User: The target is a DUF1488 domain-containing protein from Paraburkholderia sp. PGU19.

Target sequence: MAASNELRIMRRGGDLFFNHVYDDTILMIQVTHECLADVFGSEGAPDQDVKTLQANLSAIVKVATEKALRGEASPIRVTVADF

Starting nanobody, numbered sequentially along the chain: QVKLEESGGGLVQAGGSLRLSCAASGRTFDIFLTGWFRQTPGKERELVAAISRSGDKIHYADSVKGRFTISRDNAKSTVYLQMNSLKPEDTAVYYCAAIERGSYYSYWGPGTQVTVSS

Reply: All structures and binding effects here are computed predictions, with no experimental measurements behind them.

User: The binder's Ser54, in CDR2, hydrogen-bonds to target Asp23 through both its backbone and its side chain. Is the Ser54Tyr variant worse at binding than the starting design?

Reply: Yes, it is predicted to be far worse, so the starting design remains the template for further mutations. No reliable bound pose emerges. A likely reason is that serine holds its hydroxyl close to the backbone, within reach of the target's carboxylate, while tyrosine puts a bulky ring there.

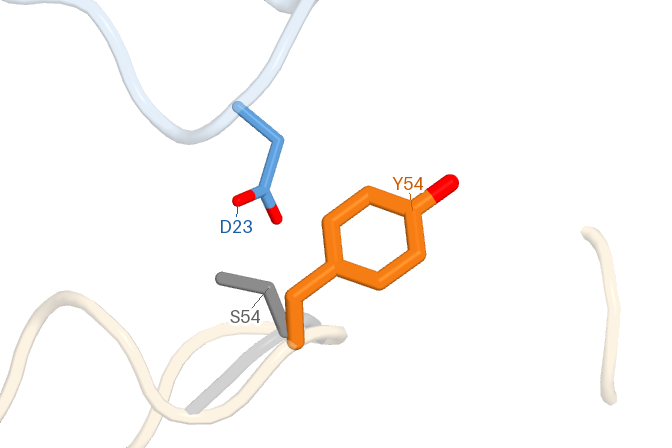
Ser54Tyr is laid onto the template's pose beside target Asp23, with the old side chain gray, the new one orange and the target blue. Here and below, any dashes link polar atoms that lie close in one sampled model; some don't hold up in repeat predictions, and the text doesn't count them.

User: Ser54His changes the same serine, along with Arg101Tyr in CDR3, where the arginine forms a salt bridge with target Asp24 and rests against Thr25. True or false: this variant would outperform the template.

Reply: False, it is expected to underperform badly, and its placement on the target is uncertain. Both mutations replace partners of the target's adjacent aspartates, which may explain the loss, though their effects cannot be separated.

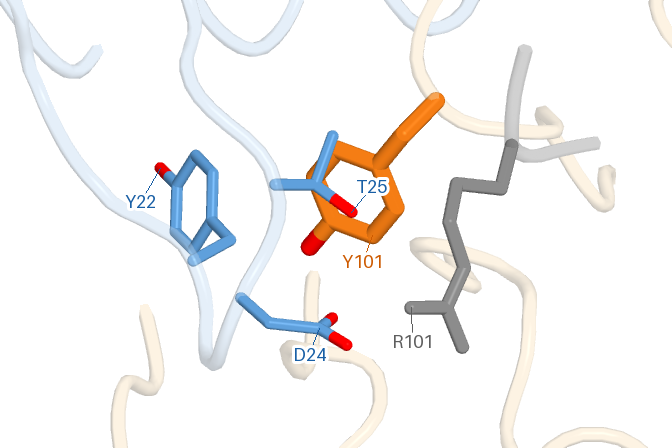
Arg101Tyr is overlaid on the template's pose near target Tyr22, Asp24 and Thr25.

User: The binder's Phe32, in CDR1, lies against target Tyr22 and Thr25. Can I order Phe32Lys with Ser54Arg without worrying about losing binding?

Reply: No, predicted binding drops sharply, with no dependable pose. Positive charges might seem suited to target Asp23 and Asp24, but they probably cannot make up for losing an aromatic contact and a short hydrogen-bonding side chain.

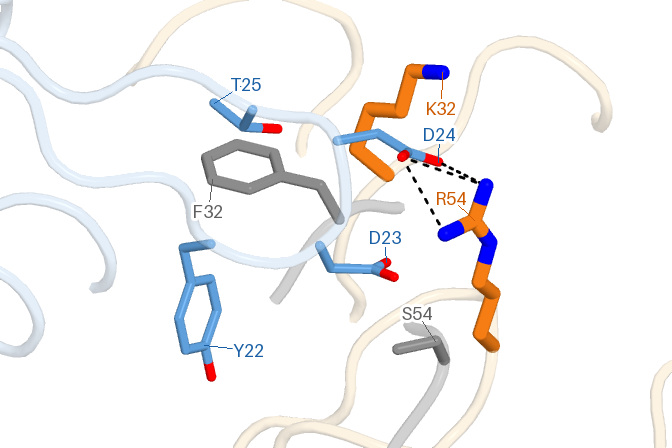
Phe32Lys and Ser54Arg are shown with target Tyr22, Asp23, Asp24 and Thr25.

User: Ala97, at the base of the binder's CDR3, only grazes target Leu69. Is Ala97Val worse at binding than the template?

Reply: Yes, it is computed to be much worse, and no convincing complex forms. A light contact need not mean spare room: valine's extra methyl groups may crowd target Leu69 or the binder's own neighboring residues.

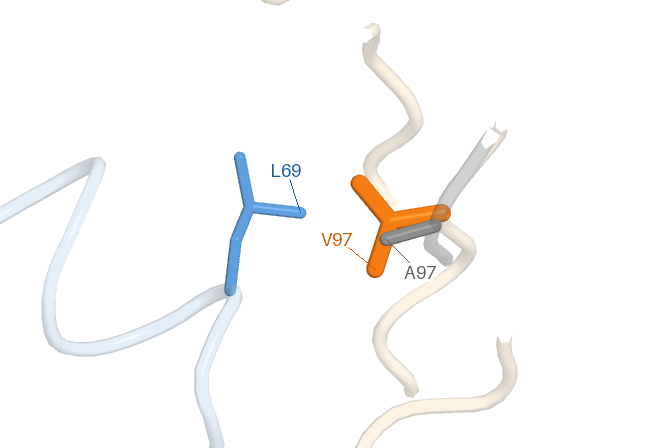
Ala97Val is placed on the template's pose next to target Leu69.

User: Ser106 in CDR3 hydrogen-bonds to the target backbone at Leu69 and Gly71. True or false: Ser106Thr would outperform the template.

Reply: False, it is predicted to fall far short, with no trustworthy pose. Threonine keeps the hydroxyl, but its added methyl may stop that group from lining up with the backbone at the end of the target's helix.

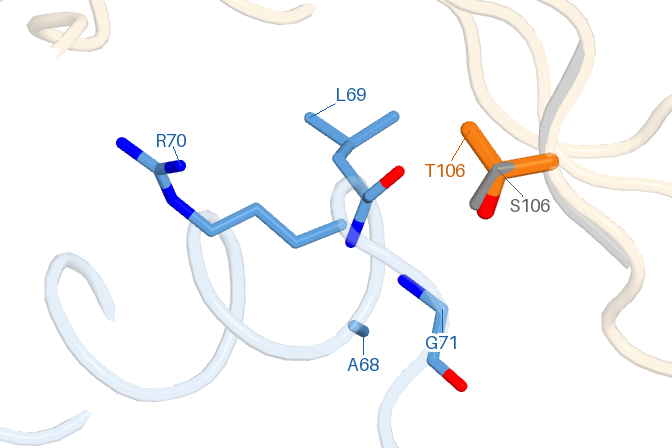
Ser106Thr is laid onto the template's pose by target Ala68, Leu69, Arg70 and Gly71.

User: The binder's Asp56, in CDR2, sits close to target Asp23, another negative charge. Can I order Asp56Ser without losing binding?

Reply: Yes, binding is predicted to improve, and this variant becomes the template. Ser56 hydrogen-bonds to target Asp23, although the binder's Arg101 loses its packing against target Thr25. The gain probably comes from replacing a repelling charge with a small, neutral hydrogen-bond donor.

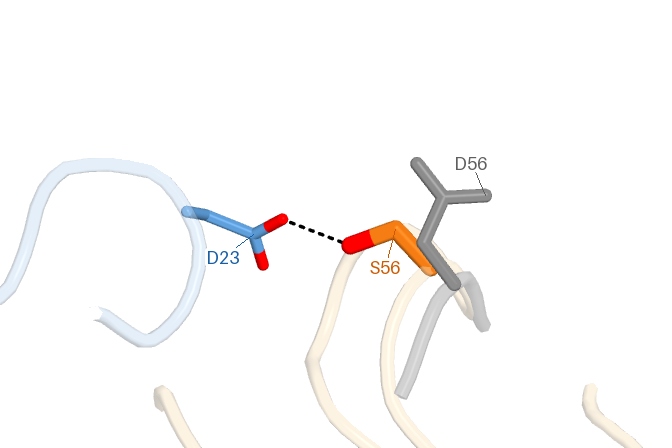
Asp56Ser is shown beside target Asp23.

User: Ser54Ala removes a hydroxyl that bonds to target Asp23, and Ala97Gly removes the methyl that brushes target Leu69. Is a variant with both worse than the new template?

Reply: Yes, its modelled binding is far worse, and its pose is unresolved. Crowding is an unlikely cause, since both residues shrink. The missing hydrogen bond, a looser CDR3 base, or both could be responsible.

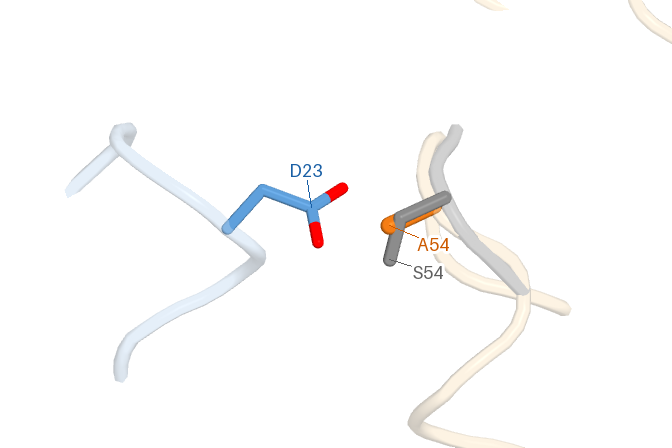
Ser54Ala is overlaid on the template's pose at target Asp23.

User: Asp30 in the binder's CDR1 has no steady contact with the target. True or false: Asp30Ser would outperform the template.

Reply: False, it is predicted to underperform by a wide margin. Ser30 makes no steady contact either, but other binder residues shift. Phe32 trades target Tyr22 for Asp24, Ser52 gains packing and a hydrogen bond with target Asp23, Leu33 loses target Thr65, and Lys57 loses target His20. Asp30 may help shape CDR1, though the contacts do not clearly explain so large a loss.

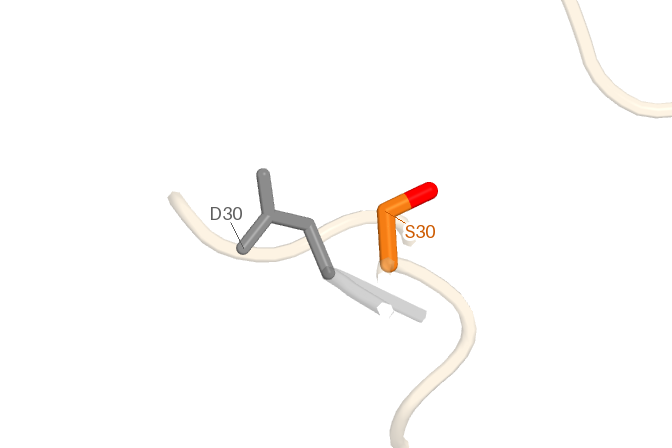
Asp30Ser is shown with no target residue close enough to draw.

User: In the binder, Phe32 touches target Tyr22 and Thr25, Gly35 skims target Leu69, and Arg101 pairs with target Asp24. Lys57 lies along target His20 and Tyr22 and hydrogen-bonds to the backbone of target Val21. Can I order Phe32Ile, Gly35Phe, Lys57Leu and Arg101Gly together without losing binding?

Reply: No, a steep drop is expected, and there is no reliable pose to inspect. The variant gives up a salt bridge and a hydrogen-bond donor while reshaping CDR1, and any of these changes could hurt.

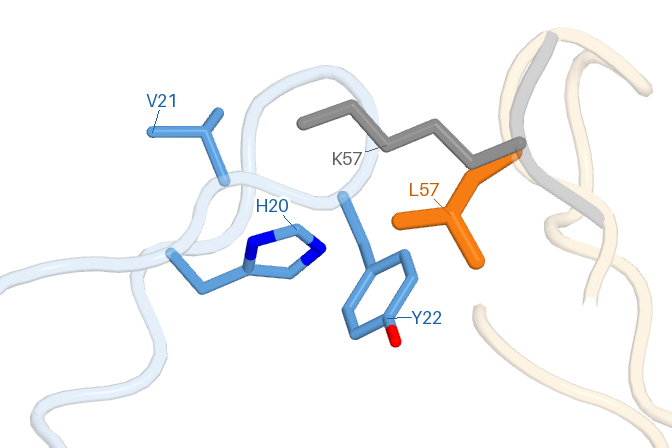
Lys57Leu is placed on the template's pose near target His20, Val21 and Tyr22.

User: Consider Phe29Ser, Leu33Ile, Lys57Ser and Ile99Val. Phe29 has no lasting target contact, Leu33 nestles against target Tyr22, Thr65 and Leu69, Lys57 meets the target strand from His20 to Tyr22, and Ile99 touches target Ala68 and Leu69. Is this variant worse than the template?

Reply: Yes, it is predicted to be much worse and cannot be placed with confidence. Shortening the binder's Lys57 or changing the branching at Leu33 might loosen the fit, but no single mutation can be blamed.

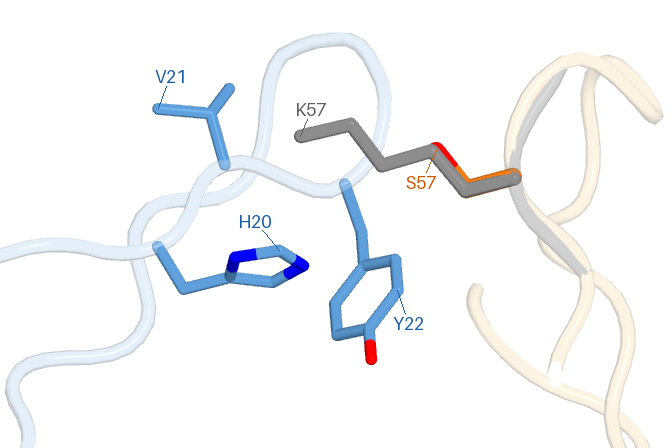
Lys57Ser is laid onto the template's pose beside target His20, Val21 and Tyr22.

User: The binder's Gly35, in CDR1, hardly reaches target Leu69. True or false: Gly35Phe alone would outperform the template.

Reply: False, computed binding is far poorer, with no credible pose. The binder's Leu33, Phe37 and Ile99 already surround target Leu69, so a ring here probably takes up space that the leucine needs.

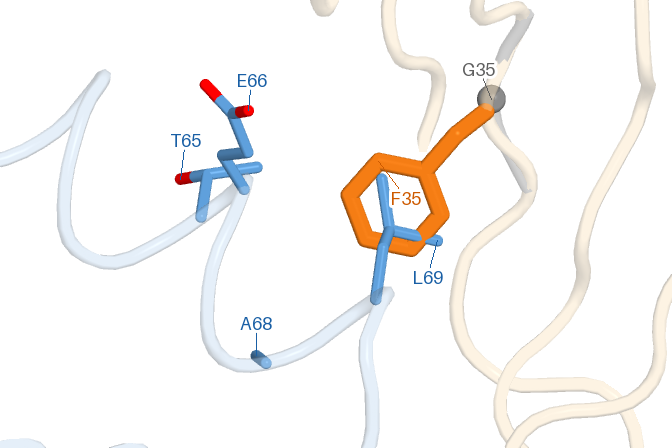
Gly35Phe is overlaid on the template's pose with target Thr65, Glu66, Ala68 and Leu69.

User: In CDR3, Ile99 rests on target Ala68 and Leu69, and Arg101 forms the salt bridge to target Asp24. Can I order Ile99Val with Arg101Lys without worrying about binding?

Reply: Yes, binding is expected to improve, and both mutations join Asp56Ser in the template. Val99 touches the same target residues, and Lys101 keeps the salt bridge. Slightly smaller side chains with similar chemistry may fit more easily, but the unchanged contacts do not reveal which mutation helps or why.

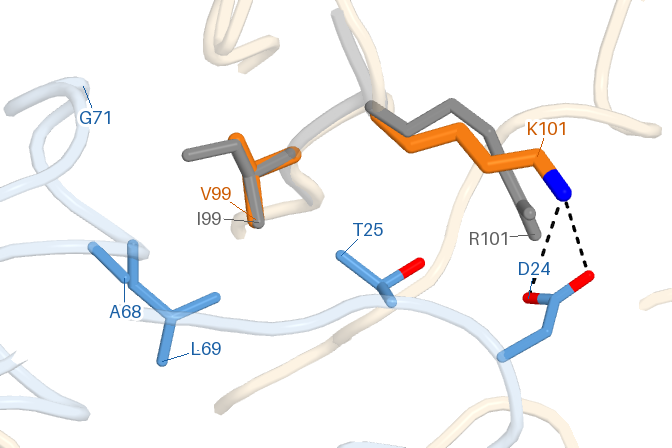
Ile99Val and Arg101Lys are shown with target Asp24, Thr25, Ala68, Leu69 and Gly71.

User: Another variant combines Leu33Tyr, Ser54Lys, Ser56Asn and Tyr104Trp. Leu33 contacts target Tyr22, Thr65 and Leu69, both serines bond to target Asp23, and Tyr104 in CDR3 now leans on target Leu27 and Ala73. Is it worse than the template?

Reply: Yes, the prediction is far worse, and no clear binding arrangement appears. Every mutation adds bulk, so crowding is plausible, as is disruption of the hydrogen bonds around target Asp23.

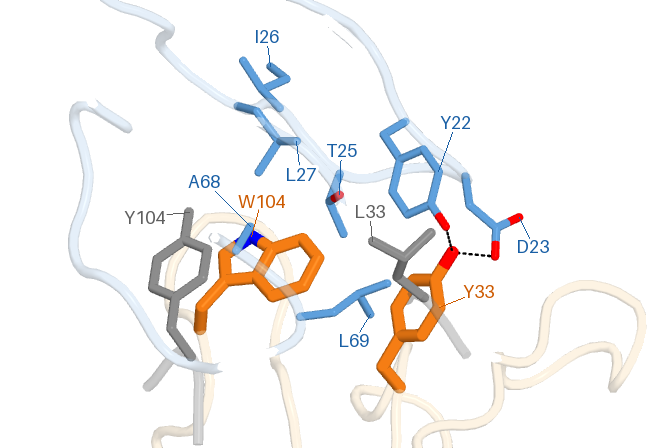
Tyr104Trp and Leu33Tyr are shown amid target residues including Tyr22, Thr25, Leu27 and Leu69.

User: Tyr104Phe removes only the hydroxyl from the ring that touches target Leu27 and Ala73. True or false: it would outperform the template.

Reply: False, the two are predicted to roughly tie, so the template keeps Tyr104. Phe104 lies against the same target residues, suggesting that the hydroxyl adds little in this template.

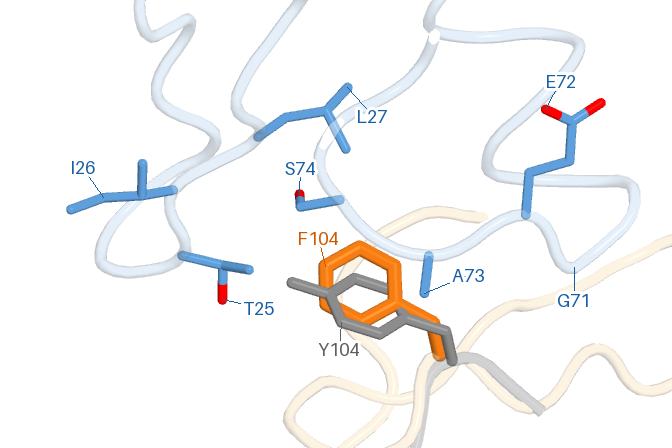
Tyr104Phe is shown with target Thr25 to Leu27 and Gly71 to Ser74.

User: The binder's Ser56 bonds to target Asp23, and its Val99 sits against target Ala68 and Leu69. Can I order Ser56Leu with Val99Tyr and keep binding?

Reply: No, modelled binding falls heavily, leaving no dependable pose. Leucine's side chain cannot hydrogen-bond to an aspartate, and tyrosine may be too large to fit against the target helix. Either could account for the loss.

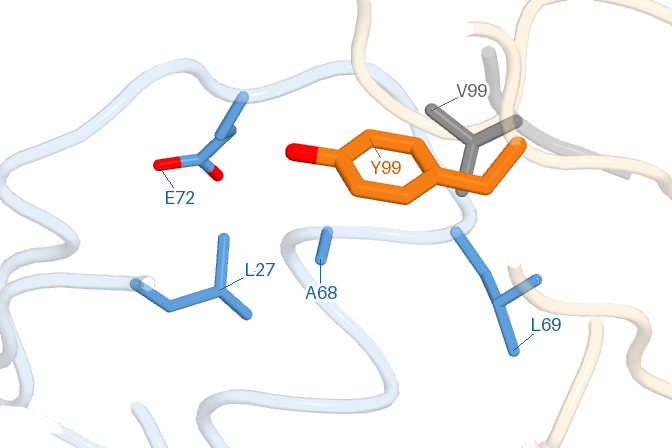
Val99Tyr is placed on the template's pose near target Leu27, Ala68, Leu69 and Glu72.

User: Val99Gly alone removes the side chain that meets target Ala68 and Leu69. Is that variant worse than the template?

Reply: Yes, it is predicted to be far worse, with its position on the target uncertain. Glycine probably leaves a gap in the hydrophobic packing and may also make CDR3 too flexible.

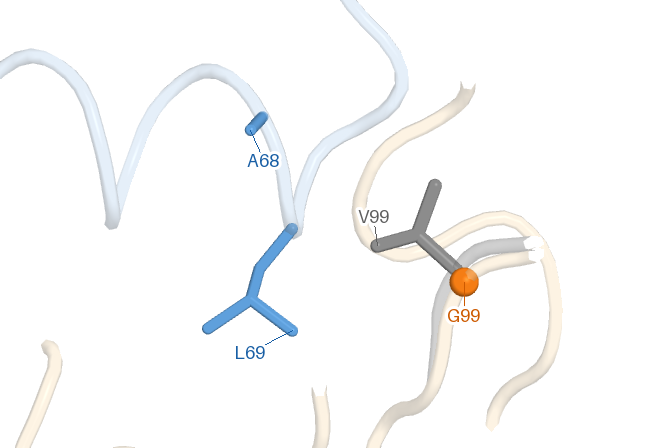
Val99Gly is laid onto the template's pose beside target Ala68 and Leu69.

User: The binder's Phe32 now touches target Tyr22, Thr25 and Leu27, and its Arg53 backbone bonds to target Asp23. Lys101 pairs with target Asp24, and Tyr104 contacts target Leu27 and Ala73. True or false: combining Phe32Tyr, Arg53Pro, Lys101Tyr and Tyr104Asp would outperform the template.

Reply: False, it is expected to do much worse, and no reliable complex emerges. Proline lacks a backbone NH to donate, Lys101Tyr removes the salt bridge, and Tyr104Asp adds negative charge near an acidic surface. Each is a possible cause.

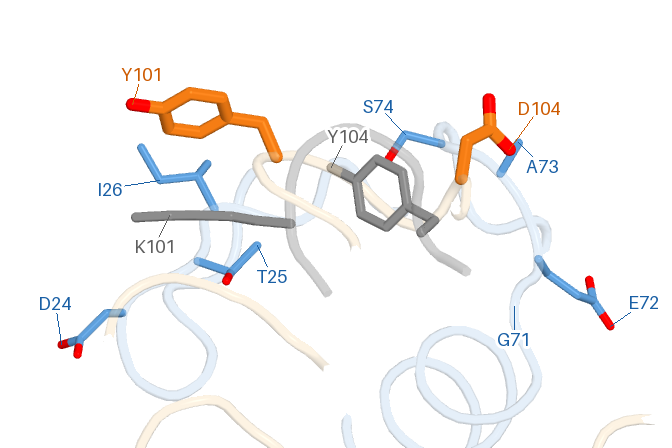
Tyr104Asp and Lys101Tyr are shown with target Asp24 to Ile26 and Gly71 to Ser74.

User: Leu33 in CDR1 spans the target's strand and helix, touching Tyr22, Thr65 and Leu69. Can I order Leu33Val without losing binding?

Reply: No, predicted binding drops a long way. The binder adopts a different pose, with Val33 against target Val21, Asp24, Thr25 and Ile26. Leucine's reach and shape probably help hold the original arrangement, which would also fit the poor variants containing isoleucine or tyrosine here.

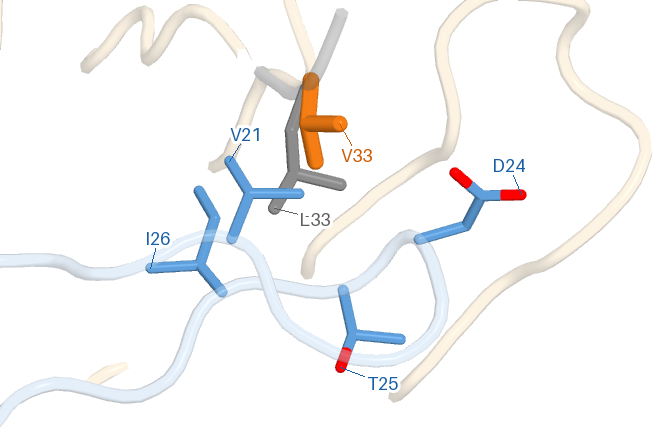
Leu33Val is shown with the old binder laid onto the new pose, near target Val21, Asp24, Thr25 and Ile26.

User: Ser52 in CDR2 rests against target Tyr22. In CDR3, Glu100 and Gly102 make no steady contact, while Tyr104 touches target Leu27 and Ala73. Is a variant with Ser52Asn, Glu100Asp, Gly102Leu and Tyr104Gly worse than the template?

Reply: No, it is predicted to be better, and it becomes the template. Asn52 keeps the contact with target Tyr22 and adds a hydrogen bond to target Asp23, while the binder's Ser56 loses its own. Asp100 and Leu102 have no steady partners on the target, and Gly104 just brushes target Gly71.

Elsewhere, the binder's His59 shifts its packing from target Tyr22 to Lys62, and its Ser106 gains a hydrogen bond to the backbone of target Ala68. Asparagine may reach the aspartate more comfortably, and CDR3 may settle better without the ring, but the credit belongs to the mutations as a group.

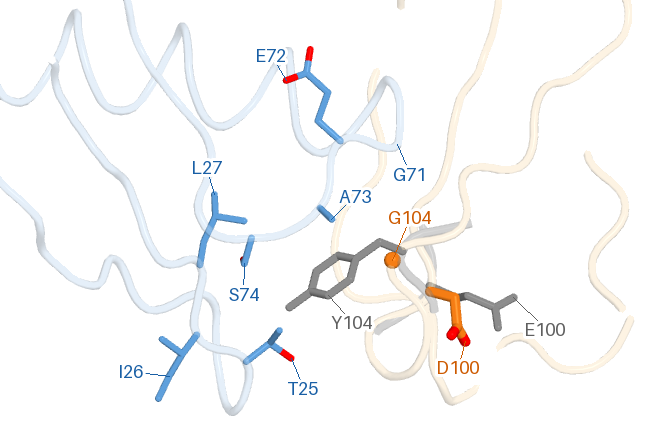
Tyr104Gly and Glu100Asp are shown with target Thr25 to Leu27 and Gly71 to Ser74.

User: Which design is best overall?

Reply: That latest template is, with predicted binding far better than at the start. It carries Ser52Asn, Asp56Ser, Ile99Val, Glu100Asp, Arg101Lys, Gly102Leu and Tyr104Gly.

Final sequence: QVKLEESGGGLVQAGGSLRLSCAASGRTFDIFLTGWFRQTPGKERELVAAINRSGSKIHYADSVKGRFTISRDNAKSTVYLQMNSLKPEDTAVYYCAAVDKLSGYSYWGPGTQVTVSS

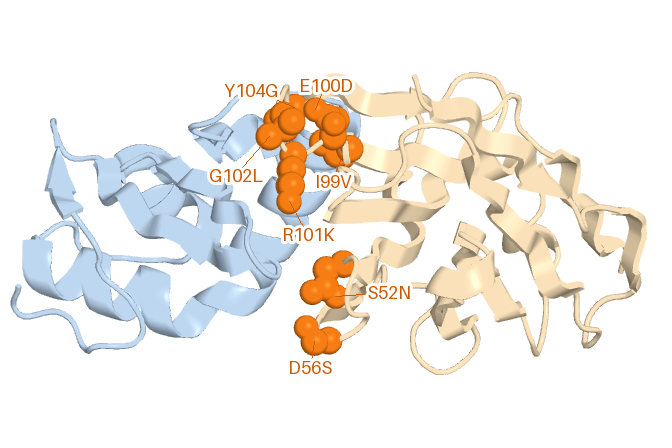
The whole final complex has the target in pale blue and the binder in pale orange, with side chains that differ from the start as orange spheres.

User: What does this target want from a binder?

Reply: At the target's acidic loop, the predictions favor compact, neutral hydrogen-bond donors around Asp23 and a positive partner for Asp24. The binder supplies the donors through Asn52, Ser54 and the backbone of Arg53, and the charge through Lys101. Serine is preferred to aspartate at binder position 56, and every variant replacing Ser54 fares poorly.

Around target Tyr22 and Leu69, they favor closely fitted hydrophobic side chains: the binder's Phe32, Leu33 and Val99, with Gly35 and Ala97 left small. The binder's Lys57 and Ser106 add hydrogen bonds to the target backbone, and its His59 bonds to target Tyr22. The framework also takes part, though it is never varied here: Phe37 and Leu47 lie against the target helix, and Asp62 pairs with target Lys62. An aromatic ring at binder position 104 appears dispensable, at least alongside the accompanying mutations.

The predictions argue against negative charge beside target Asp23, extra bulk at binder positions 35, 54, 97 and 106, shortening Leu33, and stripping Val99 to glycine. They also favor keeping the binder's Asp30, even though it makes no steady contact with the target.